# Mutating a minibinder against tRNA-specific adenosine deaminase

The target is tRNA-specific adenosine deaminase from Cyanophyceae.

Target sequence: MISQAEYDRHLYWMNKAIALAKIAGKSGEIPVGAVIIDNKNQPIAQSANRKEKNHDPTAHAEILAIRAAAQHHQNWHLNNCTLYVTLEPCPMCAGAILHARLKTVVYGTDDPKTGVLRSVANFPDATFSNHRPEIIGGIASSDCRQLLQTWFMKTRQSCSNIQHKWVT

Starting binder sequence: MSREERLERRHERLKRRLERLLERAERRGARRDAHIIRQKLDSMESLLEWEDTGYVDLDDIERYLDRVEAMVRYYERKLR

Predicted complex (target, then binder):
Amino acid sequence: MISQAEYDRHLYWMNKAIALAKIAGKSGEIPVGAVIIDNKNQPIAQSANRKEKNHDPTAHAEILAIRAAAQHHQNWHLNNCTLYVTLEPCPMCAGAILHARLKTVVYGTDDPKTGVLRSVANFPDATFSNHRPEIIGGIASSDCRQLLQTWFMKTRQSCSNIQHKWVT
Amino acid sequence: MSREERLERRHERLKRRLERLLERAERRGARRDAHIIRQKLDSMESLLEWEDTGYVDLDDIERYLDRVEAMVRYYERKLR
């Protein structure tokens, strides 16, 4: 139960993350974008996937955003910050989120393949976790999901094999 | 019946089991469990929106549902 004002704020920042994701997609990266906001609602990090450009398998949008925000604060704790990311974090990024002590994580689309905030696991509630951010999923989820689906369709060259929902 | 149709029916059966578990958790005041179950139900609804354009395929969906079933069995025992 989030207020209309809270929803509008989350949508605003998610749209910023989507814009970053689109730019990454045009550069040949999986189109995932992220923004980190401090407790004054000011952006302190903005990033997108850069695995190909940086030749770095860990250069996910979330990782880059967390690193930039920590440098901005001169502190590895981000316990008063909110992360906005277009795709539900994978295990690597969820671990980084927990280590950074982020207060809130807002994400766009669930990732039924590797998302571990609620889809294929629940890292925040796991017995090994010492931190539980507030988790808000589904903000602009259709836009976030369609961006990924369109990108993968174009990248596969399999556009001639355009498929209906859940086909073999 | 196609593989897709079987997976869709399985999804619906697991969803109904989780909905009953949510009601049970709420009745017992198990608020953390109810929250976790509700998050999974939302994830299950979002799964229906994915199309196979090269990222999510039927194998991925089946693995997802295997994990949901494990969660359902865990909560059926816990909330017995």

Every structure and every change in binding described here is computed rather than measured.

## Design 1: E to R at position 8, L to F at 48

Neither original binder residue makes lasting contact with the target. With these mutations, predicted affinity rises, and this becomes the working design. The new side chains make no lasting contact either. Binder W50 gains target L148 while binder S46 and E51 lose contacts, so the interface offers no clear explanation.

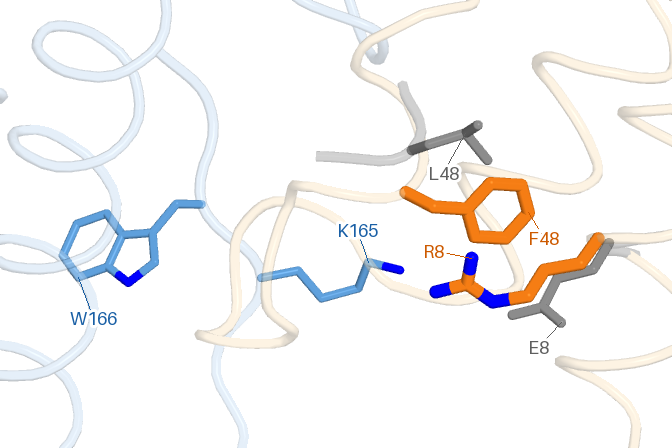
E to R at 8 and L to F at 48, with old side chains gray, new ones orange, and target K165 and W166 blue. Here and below, any dashes link polar atoms that lie close in one sampled model; the description keeps to bonds found in a majority of the models.

## Design 2: I to L at position 36, S to W at 43, W to T at 50, D to Y at 57

Binder I36 touches target D125, S43 meets target R118 and S119, and D57 pairs with target K165. Binder W50 lies against target T109, P112, R145, L148 and Q149. Per the model, the mutations probably lower affinity sharply. No reliable binding arrangement emerges. Losing the broad tryptophan ring is one plausible cause.

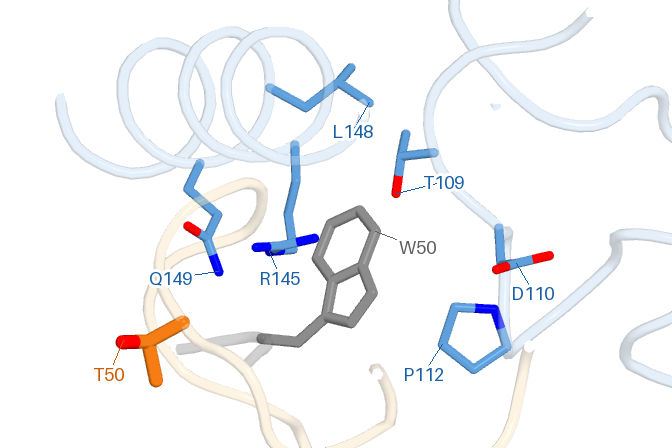
W to T at 50, overlaid on the earlier pose, with target T109, P112, R145, L148 and Q149.

## Design 3: I to K at position 36, L to Q at 47

Binder I36 rests against target D125, and L47 against target P112. Here the pair greatly lowers predicted binding. The binder's placement becomes uncertain. Both mutations replace nonpolar contact surface with polar groups, which may be costly to bury.

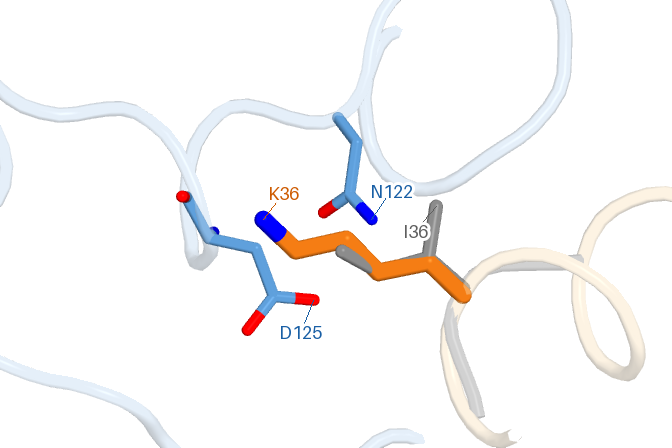
I to K at 36, overlaid on the earlier pose, with target N122 and D125.

## Design 4: H to F at position 35, S to N at 43, S to G at 46, T to A at 53

Binder H35 grazes target D125 and R132, and S46 grazes target D110 and R145. Binder S43 contacts target R118 and S119, and T53 target M153. Together, the changes increase predicted affinity and are carried forward.

The binder shifts. Its F35 meets target I2 and I136, a nonpolar patch suited to a phenyl ring. Its N43 touches target T109 and hydrogen-bonds to the backbone of target D110. The backbone of binder G46 bonds to target Q149, and A53 sits against target Q149 and F152. Smaller side chains may let the helix settle closer, though no single mutation can be credited.

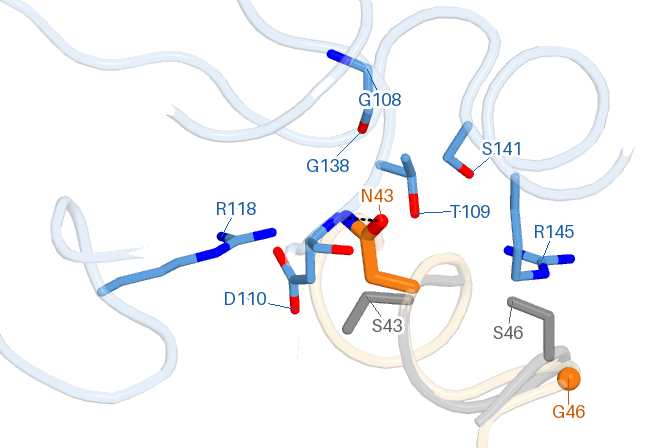
S to N at 43 and S to G at 46, with the old binder overlaid on the new pose beside target T109, D110, S141 and R145.

## Design 5: R to E at position 31, Q to E at 39, N to D at 43, D to T at 60

Binder R31 skims target M1, and Q39 skims target R118, G137 and G138. Binder N43 engages target T109 and D110, and D60 target K113. With these mutations, modelled affinity falls steeply. Binder E39 gains a salt bridge to target R118, but D43 puts negative charge beside target D110, and binder Y64 loses its hydrogen bond there. Repulsion may outweigh the gain.

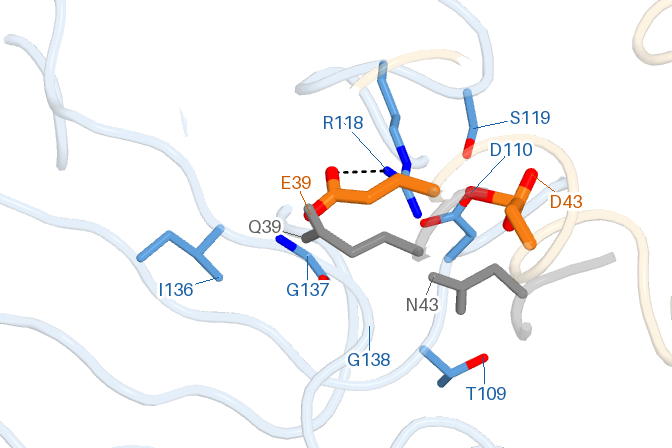
N to D at 43 and Q to E at 39, with target D110, R118 and G137.

## Design 6: Q to R at position 39, E to G at 49, V to T at 56

Binder Q39 lightly contacts target R118, G137 and G138, E49 brushes target Q149, and V56 leans on target P112 and K113. The model suggests that these mutations probably weaken affinity severely. It cannot place the binder reliably. An arginine near target R118 could be repelled, but the cause is not isolated.

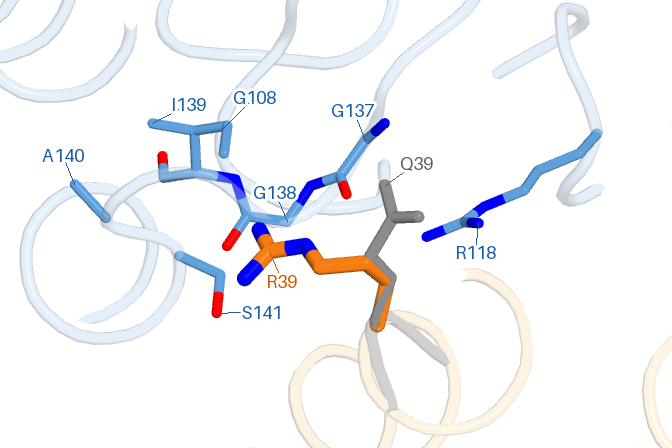
Q to R at 39, overlaid on the earlier pose, with target R118, G137 and G138.

## Design 7: D to F at position 60, R to K at 67

Binder D60 touches target K113. Binder R67 hydrogen-bonds to the backbone of target R118 and lies along target S119, V120 and A121. Here the mutations lower computed binding substantially. Binder F60 reaches target P112 and K113, but K67 holds no lasting contact, and the binder shifts, losing its F35 contacts and K40 salt bridge. Lysine may be a poor substitute for arginine's flat, hydrogen-bonding head.

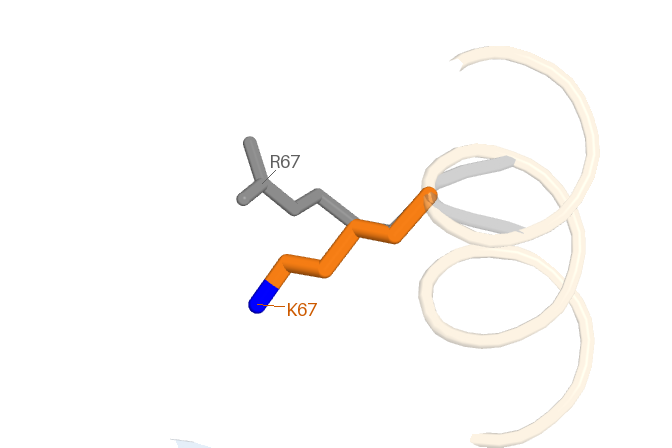
R to K at 67, with the old binder overlaid on the new pose and no target residue near enough to show.

## Design 8: Y to K at position 55, R to K at 67

Binder Y55 hydrogen-bonds to target D111 and K113 and touches target F152, while R67 follows target residues 118 to 121. The two changes greatly decrease predicted affinity. Binder K55 forms a salt bridge with target D111 but loses target K113, and K67 lacks arginine's backbone bond. A new charge pair apparently cannot cover these losses.

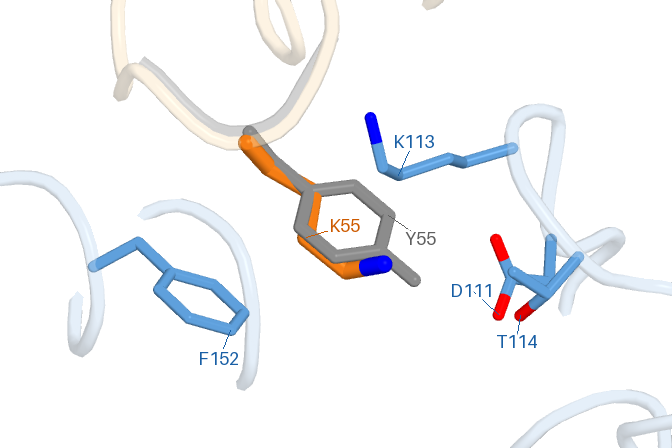
Y to K at 55, with target D111, K113 and F152.

## Design 9: Q to K at position 39, E to Q at 49

Binder Q39 just reaches target R118, G137 and G138, as E49 does target Q149. With these mutations, expected affinity drops sharply. No dependable complex is predicted. As in design 6, positive charge near target R118 is suspect, although both designs also remove the binder's acid at 49.

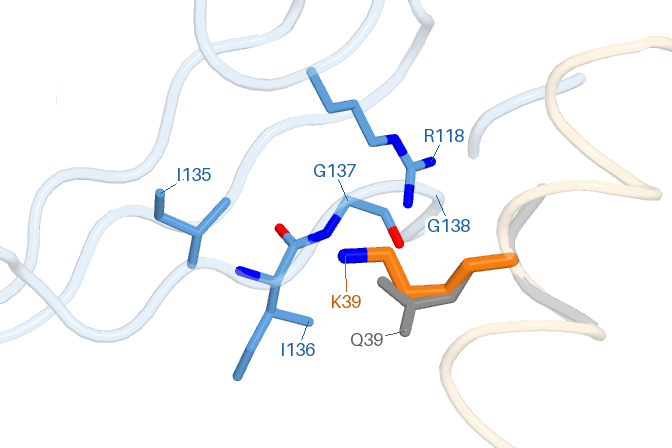
Q to K at 39, overlaid on the earlier pose, with target R118, G137 and G138.

## Design 10: N to S at position 43, A to T at 53

Binder N43 contacts target T109 and D110, and A53 target Q149 and F152. Per the model, restoring the starting residues probably lowers affinity. The binder moves: S43 returns to target R118 and S119, T53 misses target F152, and F35 leaves its nonpolar patch. One or both replaced residues therefore seem to support the pose reached in design 4.

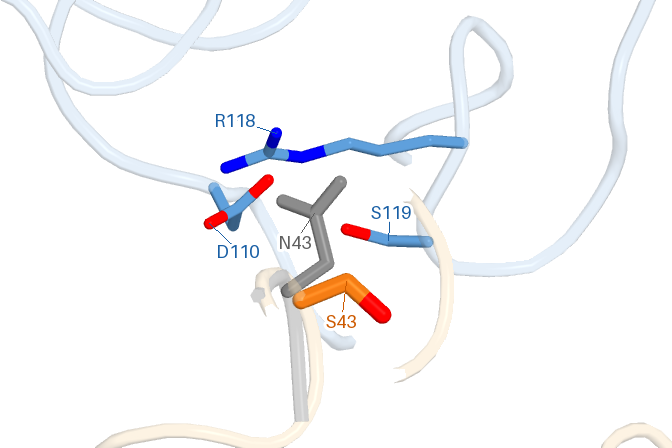
N to S at 43, with the old binder overlaid on the new pose beside target D110, R118 and S119.

## Design 11: H to N at position 11, R to F at 31, E to G at 49

Binder H11 has no lasting target contact, R31 grazes target M1, and E49 grazes target Q149. Here the mutations raise predicted binding, giving a new working design. Binder F31 settles against target M1, and W50 picks up target T109, while N11 and G49 add no contacts. A ring against methionine is a plausible contributor, though it is not tested alone.

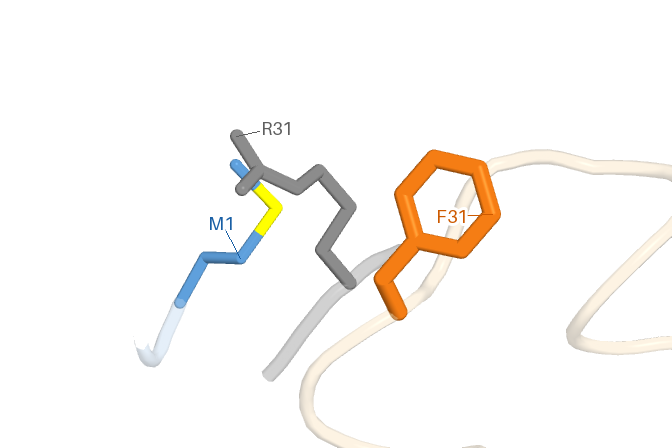
R to F at 31, with target M1.

## Design 12: R to E at position 32, K to I at 40, Y to G at 55, R to A at 67

Binder R32 brushes target M1, and K40 pairs with target D110. Binder Y55 contacts target D111, K113, F152 and T168, and R67 target residues 118 to 121. These changes decrease modelled affinity by a wide margin. The pose is unresolved, perhaps because a salt bridge, an aromatic surface and several hydrogen bonds are removed together.

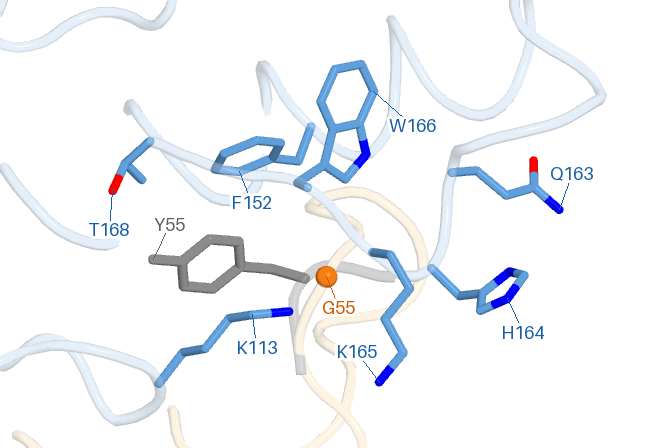
Y to G at 55, overlaid on the earlier pose, with target K113, F152 and T168.

## Design 13: R to L at position 32, N to D at 43, D to Y at 52

Binder R32 skims target M1, and the backbone of D52 bonds to target R156. Binder N43 hydrogen-bonds to target T109, S141 and the D110 backbone. With these mutations, predicted affinity falls steeply. Binder L32 makes no lasting contact, and Y52 only grazes target R156. Binder D43 still bonds to target T109 and S141, but it cannot donate a backbone hydrogen bond and probably repels target D110, echoing design 5.

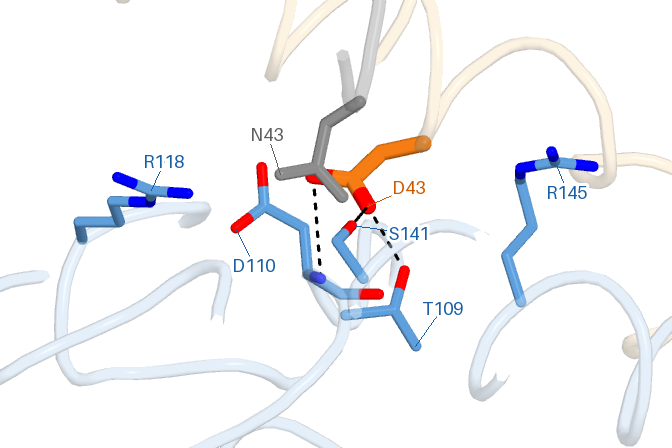
N to D at 43, with target T109, D110 and S141.

## Design 14: D to Q at position 42, D to E at 57, R to E at 67

Binder D42 bonds to target S141 and S142 and forms a salt bridge with target R145. Binder D57 brushes target K165, and R67 bonds to the target backbone at R118 and S119. According to the model, the mutations probably cut affinity severely. No trustworthy pose remains. Glutamine cannot form the salt bridge, and glutamate cannot donate arginine's hydrogen bonds, so either could contribute.

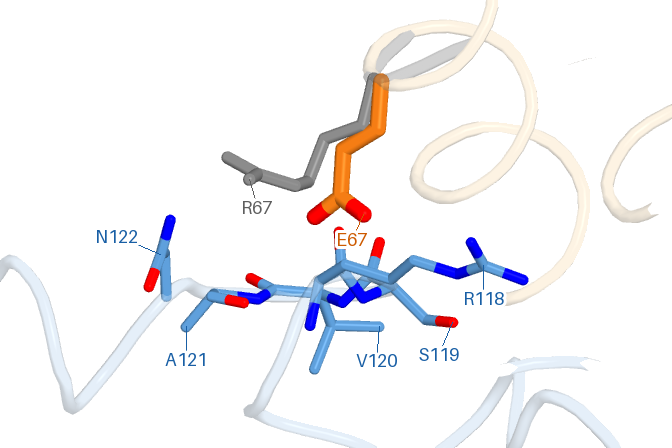
R to E at 67, overlaid on the earlier pose, with target R118 through N122.

## Design 15: F to V at position 35, D to Y at 42, G to D at 54

Binder F35 covers target I2, Y7 and I136, and D42 engages target S141, S142 and R145. Binder G54 lightly touches target R156, K165 and W166. Here the mutations greatly lower predicted binding. The binder's position is uncertain. Valine may underfill the nonpolar patch, while tyrosine may disrupt the polar network.

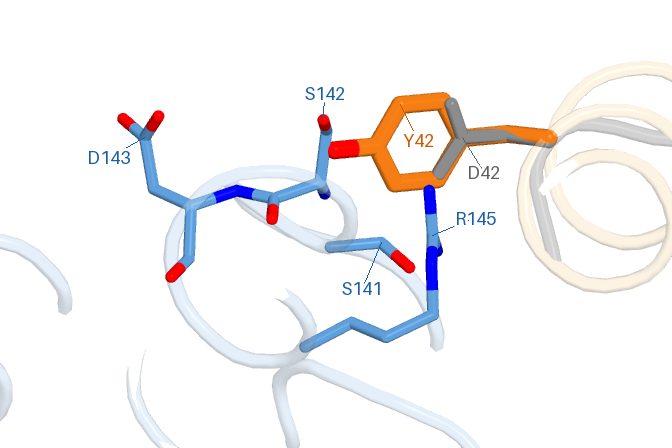
D to Y at 42, overlaid on the earlier pose, with target S141, S142 and R145.

## What the target wants from a binder

Design 11 is the best overall, with far stronger predicted binding than the start. It carries the mutations of designs 1, 4 and 11.

Final binder sequence: MSREERLRRRNERLKRRLERLLERAERRGAFRDAFIIRQKLDNMEGLFGWEDAGYVDLDDIERYLDRVEAMVRYYERKLR

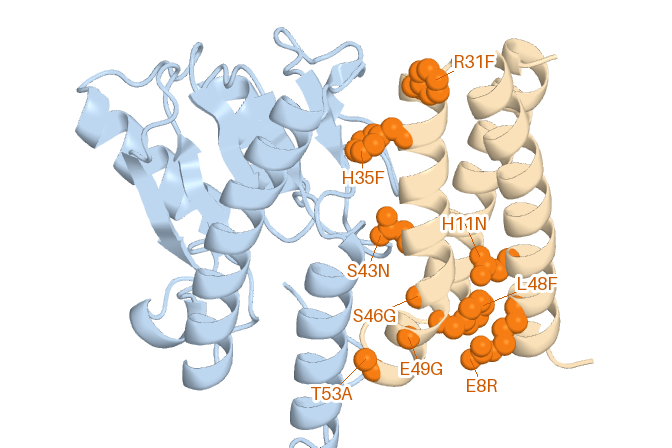
The final complex, with the target pale blue, the binder pale orange, and side chains that differ from the start as orange spheres.

The predictions favor a polar center on the binder's second helix: a positive K40 for target D110, a negative D42 for target R145, and a neutral amide at 43 for target T109, S141 and the D110 backbone. Around it they favor aromatic binder residues, with F31 at target M1, F35 at target I2, Y7 and I136, W50 between target P112 and the helix bearing L148, and Y55 beside target D111, K113 and F152. Small residues at binder positions 46 and 53 accompany the preferred pose, nonpolar L47 meets target P112, and R67 bonds to the target's loop backbone.

The predictions disfavor binders with an acid at 43, a positive charge at 39, a replacement for D42 or R67, or no ring at 35, 50 or 55. Because every design changes several residues, each single-position preference remains an inference.